The site posed a problem of mixed chemistry. Leucines and aromatic rings lay among serines and charged side chains, so a partner had to cover greasy surface without stranding polar groups away from water. The target was an AIG2-like family protein from Paracoccaceae, and the binder a helical minibinder of 93 residues. Every structure and outcome here came from computer predictions compared with one another, and nothing was measured.

Target sequence: MHYFAYGNLMDIDLMQSSCPSARPVAVARLDGYELRFVKCTDTAHGGCTLIEDPAAVTWGVHYEMSEQDRAALDDSAGVKERRWALKPVVVKGLDGNDYQTVTYYIPDDRGPHKPTDSYVGPIYKGAEALNLPADYRNRLRTIIDEALATGA

Starting binder: QTFLEYVKEYLDEEVYEKFVKELEELEEKAKEEDDDLFEYFPFKVQRAFIRVMKENSGMSDEEASKLFYKIREELRDANEDSEEYKKYFYIPI

Co-folded model of the target and the binder:
């Protein structure tokens, strides 16, 4: 089973804590989407989503994992309750391969979300360990700083 | 039926008590660090469960993970406590 992580689950240690079978396949980019922090249907809760932006790029890591681990991750994300939903995407790996994979997004955006430090820490840890492009890491910091400044 | 009551059904008493001690330590650390333990609590609980099973019951990572998922699914199917379910299942992705 395939999964493209662009948020907190770019932290491989955190990913494998939930999905022990998960293995990184490629550092990859998703063209035409930008990362945002929004509230889900339960407005006490929120996190990373993707919004369409033809000029934007979102970087992350493409994983392979067992069917069991994938199903457990969907449950943890609240897919049945539509807290997050699955989006089929094509990502371009640094290895030169294109990957047909899936990622999460928030289908019912309830407005801007202020993430916690414990949520953003793994995003920074993953971005550093994966050696994501420096210009993207600067953009990611700007996005996170703006979200942390949100009064909502 | 709470998460720990489901866990107790599958573990020898000595192993269960070691797992409960691990959970108490996780919750205590969250209080000390002013960390939102509950955002990643399900992941930390899973790692503690797997470690306890490996060290005390000789289970592989795969066997312990399968048992953990079975217990989580039973708690979800019961749906007796929405806050209990959220504590042990939901993470922000």
């Amino acid at each position: 089973m395939h999964y493209f992580a662009y948020g907190n689950l770019m932290d491989i240690d955190l990913m494998q804590s939930s999905c022990p079978s998960a293995r990184p396949v490629a550092v990859a980019r998703l063209d035409g989407y930008e990362l945002r922090f929004v509230k889900c249907t339960d407005t006490a809760h929120g996190g990373c989503t993707l919004i369409e932006d033809p000029a934007a790029v979102t970087w992350g890591v493409h994983y392979e994992m067992s069917e069991q681990d994938r199903a457990a991750l969907d449950d943890s994300a609240g897919v049945k309750e539509r807290r997050w939903a699955l989006k089929p995407v094509v990502v371009k790996g640094l290895d030169g391969n294109d990957y047909q994979t899936v990622t999460y997004y928030i289908p019912d955006d309830r407005g801007p979300h202020k993430p916690t430090d414990s949520y953003v820490g793994p995003i920074y840890k993953g971005a550093e360990a994966l050696n994501l492009p420096a210009d993207y890491r600067n953009r990611l910091r700007t996005i996170i700083d703006e979200a942390l400044a949100t009064g909502a | 039926q709470t998460f720990l009551e489901y866990v107790k059904e599958y573990l020898d008493e000595e192993v269960y008590e070691k797992f409960v001690k691990e959970l108490e330590e996780l919750e205590e650390k969250a209080k000390e660090e002013d960390d939102d333990l509950f955002e990643y609590f399900p992941f930390k609980v899973q790692r503690a469960f797997i470690r306890v099973m490996k060290e005390n019951s000789g289970m592989s990572d795969e066997e312990a993970s399968k048992l953990f998922y079975k217990i989580r699914e039973e708690l979800r199917d019961a749906n007796e406590d929405s806050e209990e379910y959220k504590k042990y299942f939901y993470i922000p992705i």

The first mutant was p.Phe38Ile + p.Glu39Asp + p.Tyr69Trp + p.Tyr90Asp. Binder Phe38 had no lasting contact, while Glu39 hydrogen-bonded to target Thr116 and Ser118. Binder Tyr69 lay on target Gln68 and Ala72 and bonded to Ser18 and Asp69; binder Tyr90 covered target Gly78 and Arg83 and bonded to Glu81. Predicted affinity was reduced, and the starting design remained the running best. No reliable placement emerged, though an aspartate beside target Glu81 may have brought repulsion.

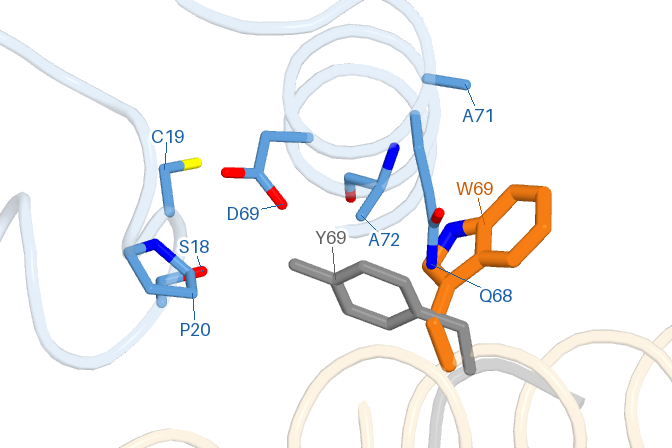
The p.Tyr69Trp change near target Ser18, Gln68, Asp69 and Ala72, with the old side chain gray, the new one orange and target residues blue. Here and below, any dashes link polar atoms that lie close in one sampled model; a bond that most other predictions lack is treated as absent in the text.

Next came p.Arg47Leu + p.Arg76Phe + p.Tyr90Glu + p.Pro92Gln. Binder Arg47 had bonded to target Ser17, binder Arg76 had paired with target Glu81, and the tail's Tyr90 and Pro92 had rested on target Arg83 and Tyr119, respectively. Swapping these in gave a much weaker predicted binder, which was discarded. Its position was too uncertain to read contacts, but losing arginines and adding an acid plausibly suited the acidic target surface poorly.

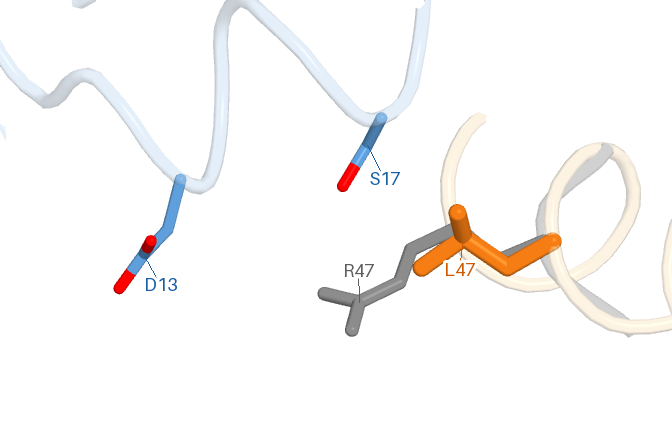
The p.Arg47Leu change beside target Asp13 and Ser17, with the mutant laid onto the earlier design's pose.

In p.Glu39Asp + p.Ile93Leu, the old glutamate had bonded to target Thr116 and Ser118, and the terminal isoleucine had filled a pocket of target Leu9, Ala77, Trp84 and Tyr104. There was reason to expect stronger binding, and this became the running best. Binder Asp39 kept the hydrogen bonds and Leu93 the pocket contacts. A shorter acid may have paid less for being held still, but neither change was tested alone.

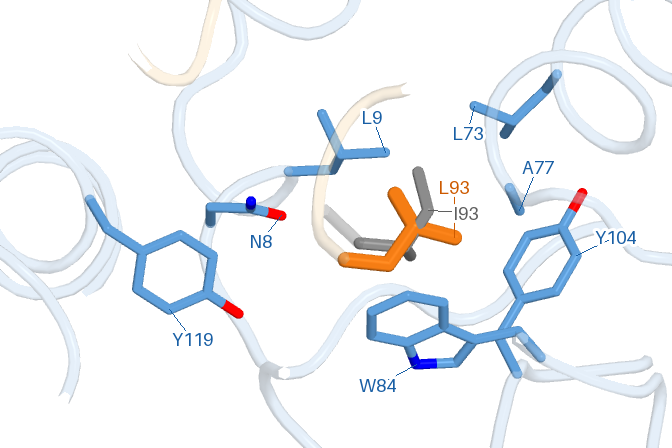
The p.Ile93Leu change among target Leu9, Ala77, Trp84 and Tyr104.

The mutant p.Tyr69Trp + p.Glu73Lys altered the binder's fourth helix, where Tyr69 bonded to target Ser18 and Asp69 and Glu73 had no persistent partner. Carrying it, the modelled complex appeared about as stable as the running best, which stayed in place. Binder Trp69 lay on target Gln68 and Ala72 without the old hydrogen bonds, and Lys73 found no partner. A new bond from binder Tyr85 to target Asp75 may have offset the losses.

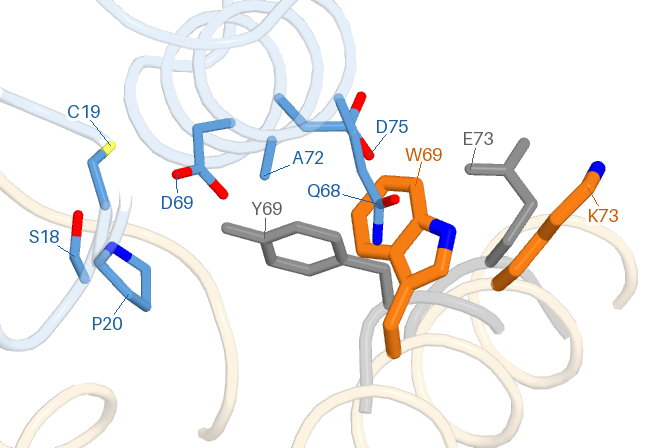
The p.Tyr69Trp + p.Glu73Lys changes near target Gln68, Asp69, Ala72 and Asp75.

Then came p.Glu5Asp + p.Phe38Val + p.Tyr69Trp + p.Pro92Asn. Binder Glu5 had no contact, Phe38 grazed target Ser118, Tyr69 sat as before, and Pro92 rested on target Tyr119. Once these changes were made, the binder was predicted to bind more tightly, and all were kept. Binder Asn92 retained a backbone bond to target Asn8 and bonded to His45 and Arg83, using an amide that proline lacks. Binder Trp69 now spread onto target Ala71 and Asp75, while Asp5 and Val38 made no lasting contact. The asparagine was a plausible contributor, though not isolated.

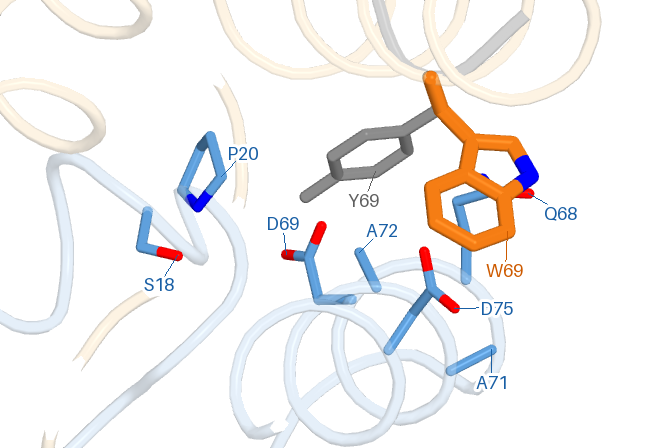
The p.Tyr69Trp change beside target Gln68, Ala71, Ala72 and Asp75.

In p.Tyr40Leu + p.Leu93Pro, the old tyrosine had lain among target Asn8, Leu14, Tyr119 and Pro122, bonding to the Tyr119 backbone, and the old leucine had filled the terminal pocket. Computed affinity fell, and the pair was dropped. Binder Leu40 reached only target Leu14 and Ser118, while Pro93 stayed in the pocket but lost target Leu9 and a backbone bond to Cys48. Losing the tyrosine's ring and hydroxyl seemed the likelier cost.

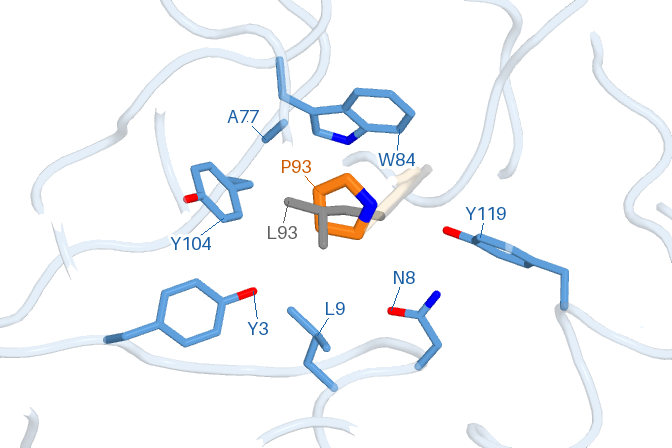
The p.Leu93Pro change among target Leu9, Ala77, Trp84 and Tyr104.

The lone change p.Ile50Gln replaced a third-helix residue that only brushed target Ser17 and Pro20. The swap yielded a stronger predicted binder and a new running best. Binder Gln50 itself made only glancing contact, but Phe43 and Arg47 now engaged target Ser17. An amide probably suited this polar rim better than a hydrocarbon.

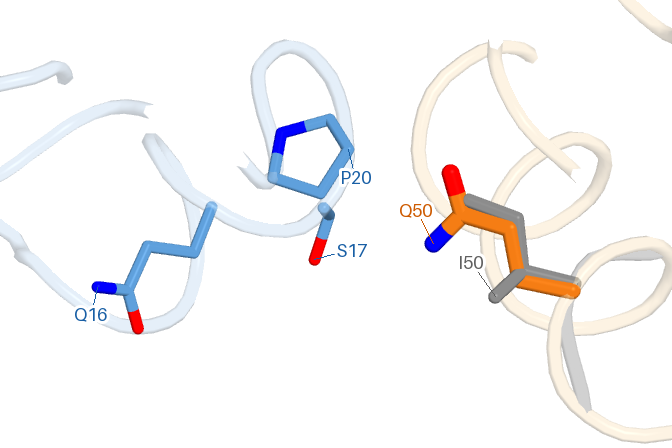
The p.Ile50Gln change near target Gln16, Ser17 and Pro20.

With p.Tyr40Asp, the ring between target Leu14 and Pro122 was removed, along with its hydrogen bonds to target Asn8 and Tyr119. There was reason to expect weaker binding, so the tyrosine stayed. Binder Asp40 bonded only to target Ser118. Like leucine, it apparently could not both cover this hollow and reach its polar groups.

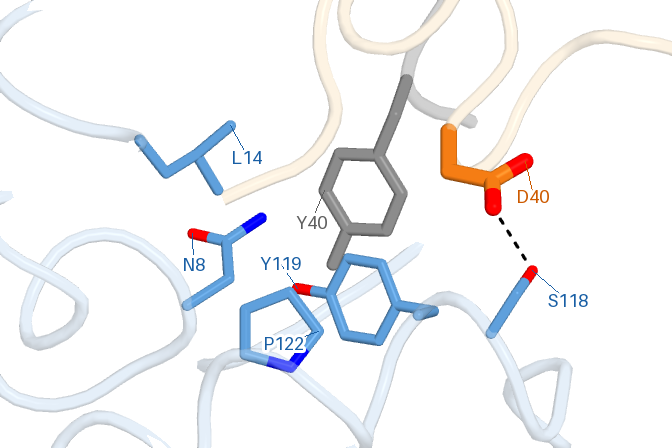
The p.Tyr40Asp change near target Asn8, Leu14, Ser118, Tyr119 and Pro122.

In p.Asp81Glu + p.Asn92Ser, the old aspartate had sat near the like-charged target Glu81, and the asparagine had bonded to target His45 and Arg83. The predicted complex appeared far less stable than the running best, and was set aside. Binder Ser92 traded those bonds for the target Gly46 backbone, while the longer acid pressed against target Glu81. Either the lost bonds or the crowded charges could have been responsible.

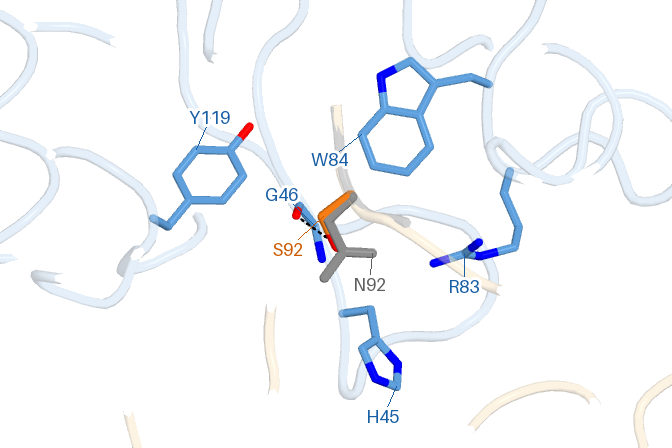
The p.Asn92Ser change near target His45, Gly46, Arg83 and Tyr119.

The mutant p.Lys86Tyr + p.Leu93Arg changed a lysine with no lasting contact and the leucine in the terminal pocket. Once so altered, the binder bound much more loosely in the prediction, and neither change was kept. Binder Tyr86 met target His45 and Arg83, and Arg93 stretched to bond with target Leu73 and Ser76. Burying a charge in a greasy pocket probably cost more than those bonds returned.

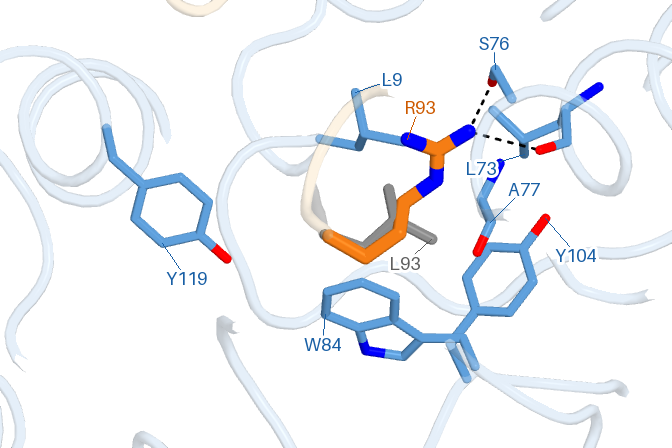
The p.Leu93Arg change among target Leu9, Leu73, Ser76 and Trp84.

For p.Asp36Glu + p.Gln50Glu, the old aspartate had rested on target Ser118 and the glutamine had skimmed target Gln16, Ser17 and Pro20. Predicted affinity was sharply reduced, leaving the running best unchanged. Binder Glu36 only grazed its partner, Glu50 lost contact, and Arg47 lost its bond to target Ser17. Glutamate cannot donate a hydrogen bond as glutamine can, which may have mattered, though these small shifts hardly explained so large a drop.

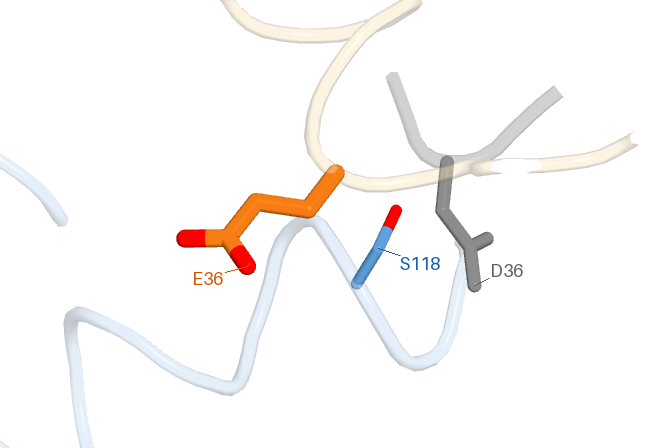
The p.Asp36Glu change beside target Ser118, with the old binder laid onto the new pose.

The change p.Gln46Asn shortened a third-helix side chain that lay on target Ser18 and bonded to its backbone. Swapping it in produced a stronger predicted binder, which was carried forward. Binder Asn46 made only faint contact and Arg47 lost its bond to target Ser17, but Gln50 now bonded to that serine's backbone. The shorter residue may have let the helix settle differently.

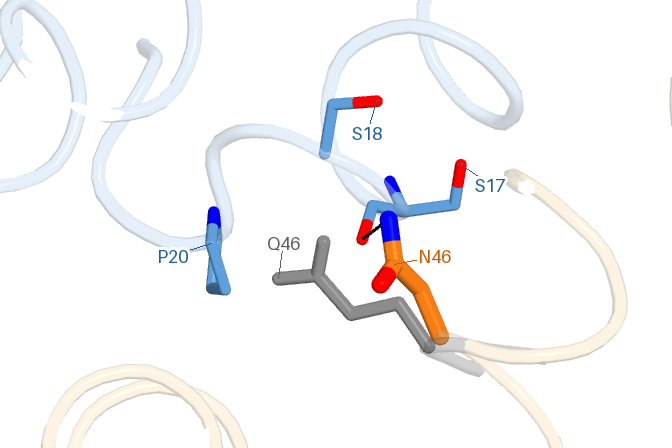
The p.Gln46Asn change near target Ser17, Ser18 and Pro20.

Next was p.Gln50Arg + p.Glu62Asp + p.Arg76Lys + p.Tyr85Arg. Binder Gln50 had bonded to target Ser17, binder Glu62 had touched target Ser21, and binder Arg76 and Tyr85 had both held target Asp75. There was reason to expect much weaker binding, and the set was rejected. Binder Arg50 bonded to the target Gln16 and Ser17 backbones, but Asp62 left target Ser21, Lys76 lost the salt bridge, and Arg85 turned to target Glu81. Releasing target Asp75 was one plausible cause.

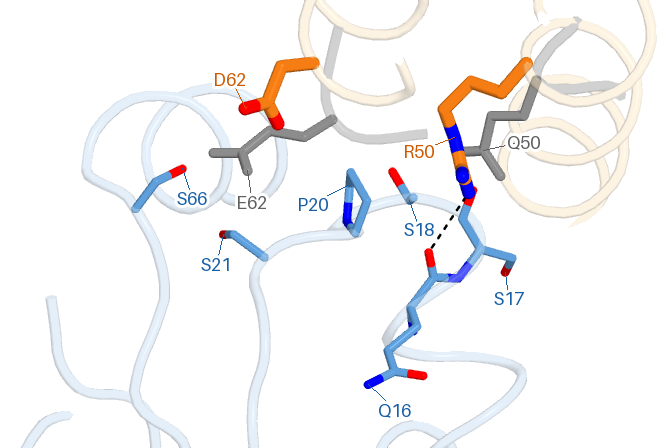
The p.Gln50Arg + p.Glu62Asp changes near target Gln16, Ser17, Pro20 and Ser21.

In p.Asp61Glu + p.Glu62Thr + p.Ser65Glu + p.Leu93Met, the old fourth-helix residues had covered target Pro20 and Ser21, and the leucine had occupied the terminal pocket. The computed complex appeared far less stable, so the running best stood. Binder Glu61 and Thr62 lost contact, Glu65 brought its charge close to target Asp69, and Met93 extended to target Leu73. Repulsion and lost packing were likely contributors, but could not be separated.

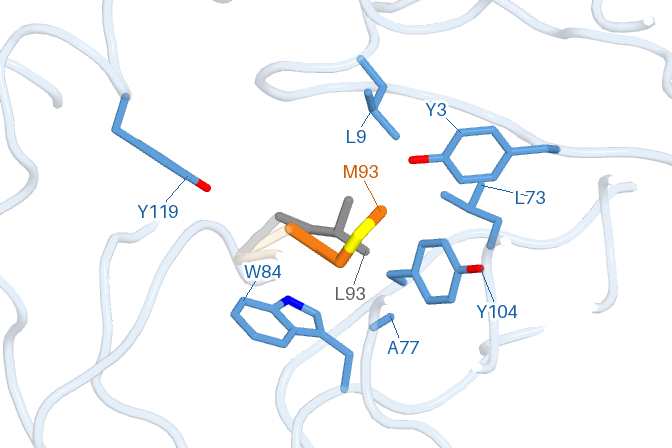
The p.Leu93Met change among target Leu9, Leu73, Trp84 and Tyr104.

The change p.Ser65His replaced a small binder residue resting on target Pro20. Once it was made, the binder was expected to bind far more loosely, and serine was retained. Binder His65 gained a bond to target Asp69, yet Asp61 left target Pro20, and bonds to target Ser17 and Ser118 vanished. The ring probably wedged the surfaces apart, as the long glutamate may also have done.

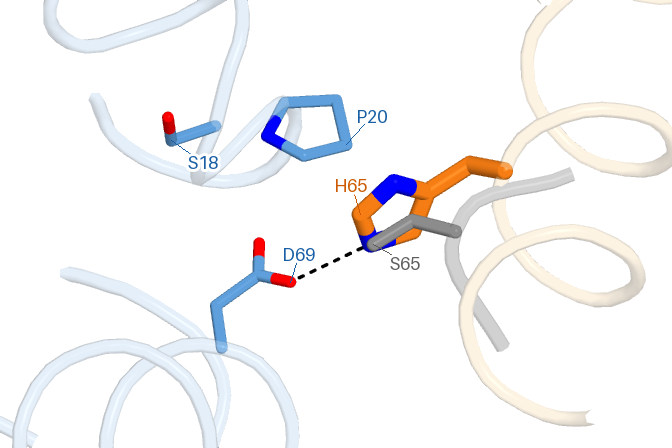
The p.Ser65His change near target Ser18, Pro20 and Asp69.

The mutant p.Leu67Ile concerned a fourth-helix residue with no steady target partner. Predicted affinity was essentially unchanged, and leucine stayed. Binder Ile67 found no partner either, so this conservative exchange presumably left the interface alone.

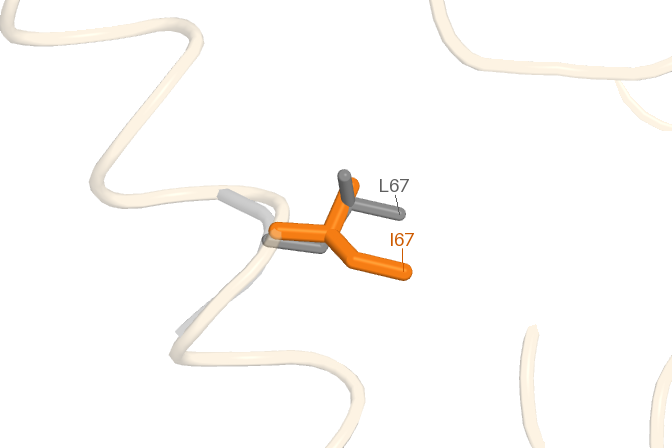
The p.Leu67Ile change, with no target residue close enough to be drawn.

In p.Leu37Ile + p.Asp61Pro + p.Glu73Lys + p.Leu93Pro, binder Leu37 and Glu73 had no lasting contacts, Asp61 lay on target Pro20, and Leu93 filled the terminal pocket. The swap gave a stronger predicted binder and was kept. Binder Ile37 and Lys73 stayed free, Pro61 rested on target Pro20, and Ser65 gained a bond to target Asp69. Binder Pro93 again gave up target Leu9, suggesting that the earlier loss with this proline owed more to p.Tyr40Leu. Added rigidity or less negative charge may have helped, but no single change could be credited.

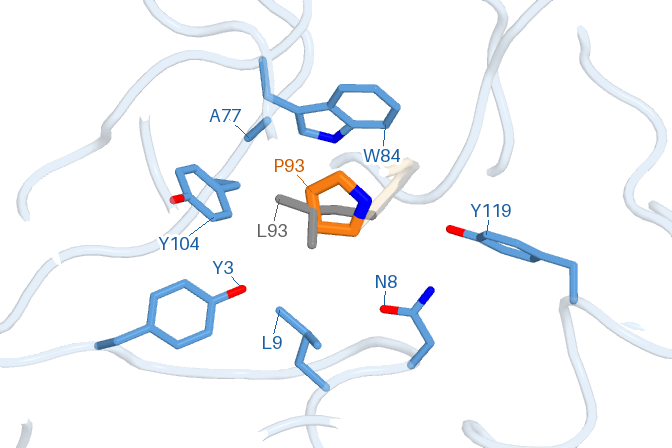
The p.Leu93Pro change among target Ala77, Trp84, Tyr104 and Tyr119.

That mutant was the overall best, with a confidently modelled interface and much stronger predicted binding than the start.

Final binder: QTFLDYVKEYLDEEVYEKFVKELEELEEKAKEEDDDIVDYFPFKVNRAFQRVMKENSGMSPEEASKLFWKIRKELRDANEDSEEYKKYFYINP

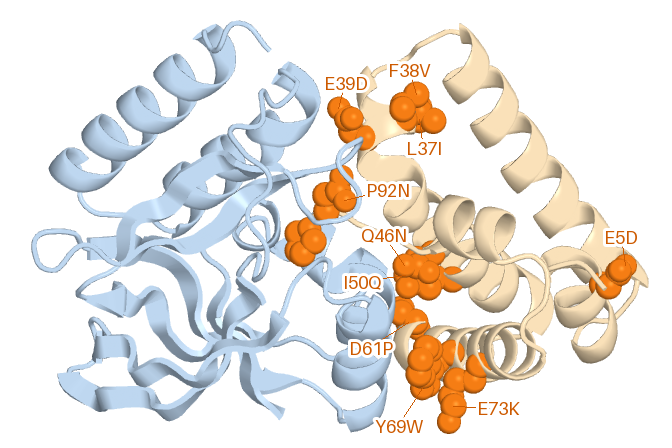
The whole final complex, with the target pale blue, the binder pale orange and side chains that differ from the start as orange spheres.

Overall, the predictions favored a binder that covered the greasy patches and answered their polar edges. On the third helix, that meant tyrosine at binder position 40 against target Asn8, Leu14, Tyr119 and Pro122, with the untested Phe43 on target Leu9 and Leu14. It also meant an acid at 39 for target Thr116 and Ser118, and neutral amides at 46 and 50 beside target Ser17. Near target Pro20, the favored binder residues were compact, with proline at 61 and serine at 65. The target helix bearing Ala72 and Asp75 took an aromatic ring at 69, while binder Arg72, Arg76 and Tyr85 held Asp75. In the tail, the favored design had Tyr90 by target Glu81 and Arg83, Asn92 bonding to target His45 and Arg83, and a compact nonpolar residue at 93 against target Trp84 and Tyr104.

The clearest things to avoid were an acid in place of binder Tyr40 and bulk at 65. Combined changes also argued, less directly, against long or charged side chains at 93, charge at 50, and acids pushed toward target Asp69 or Glu81.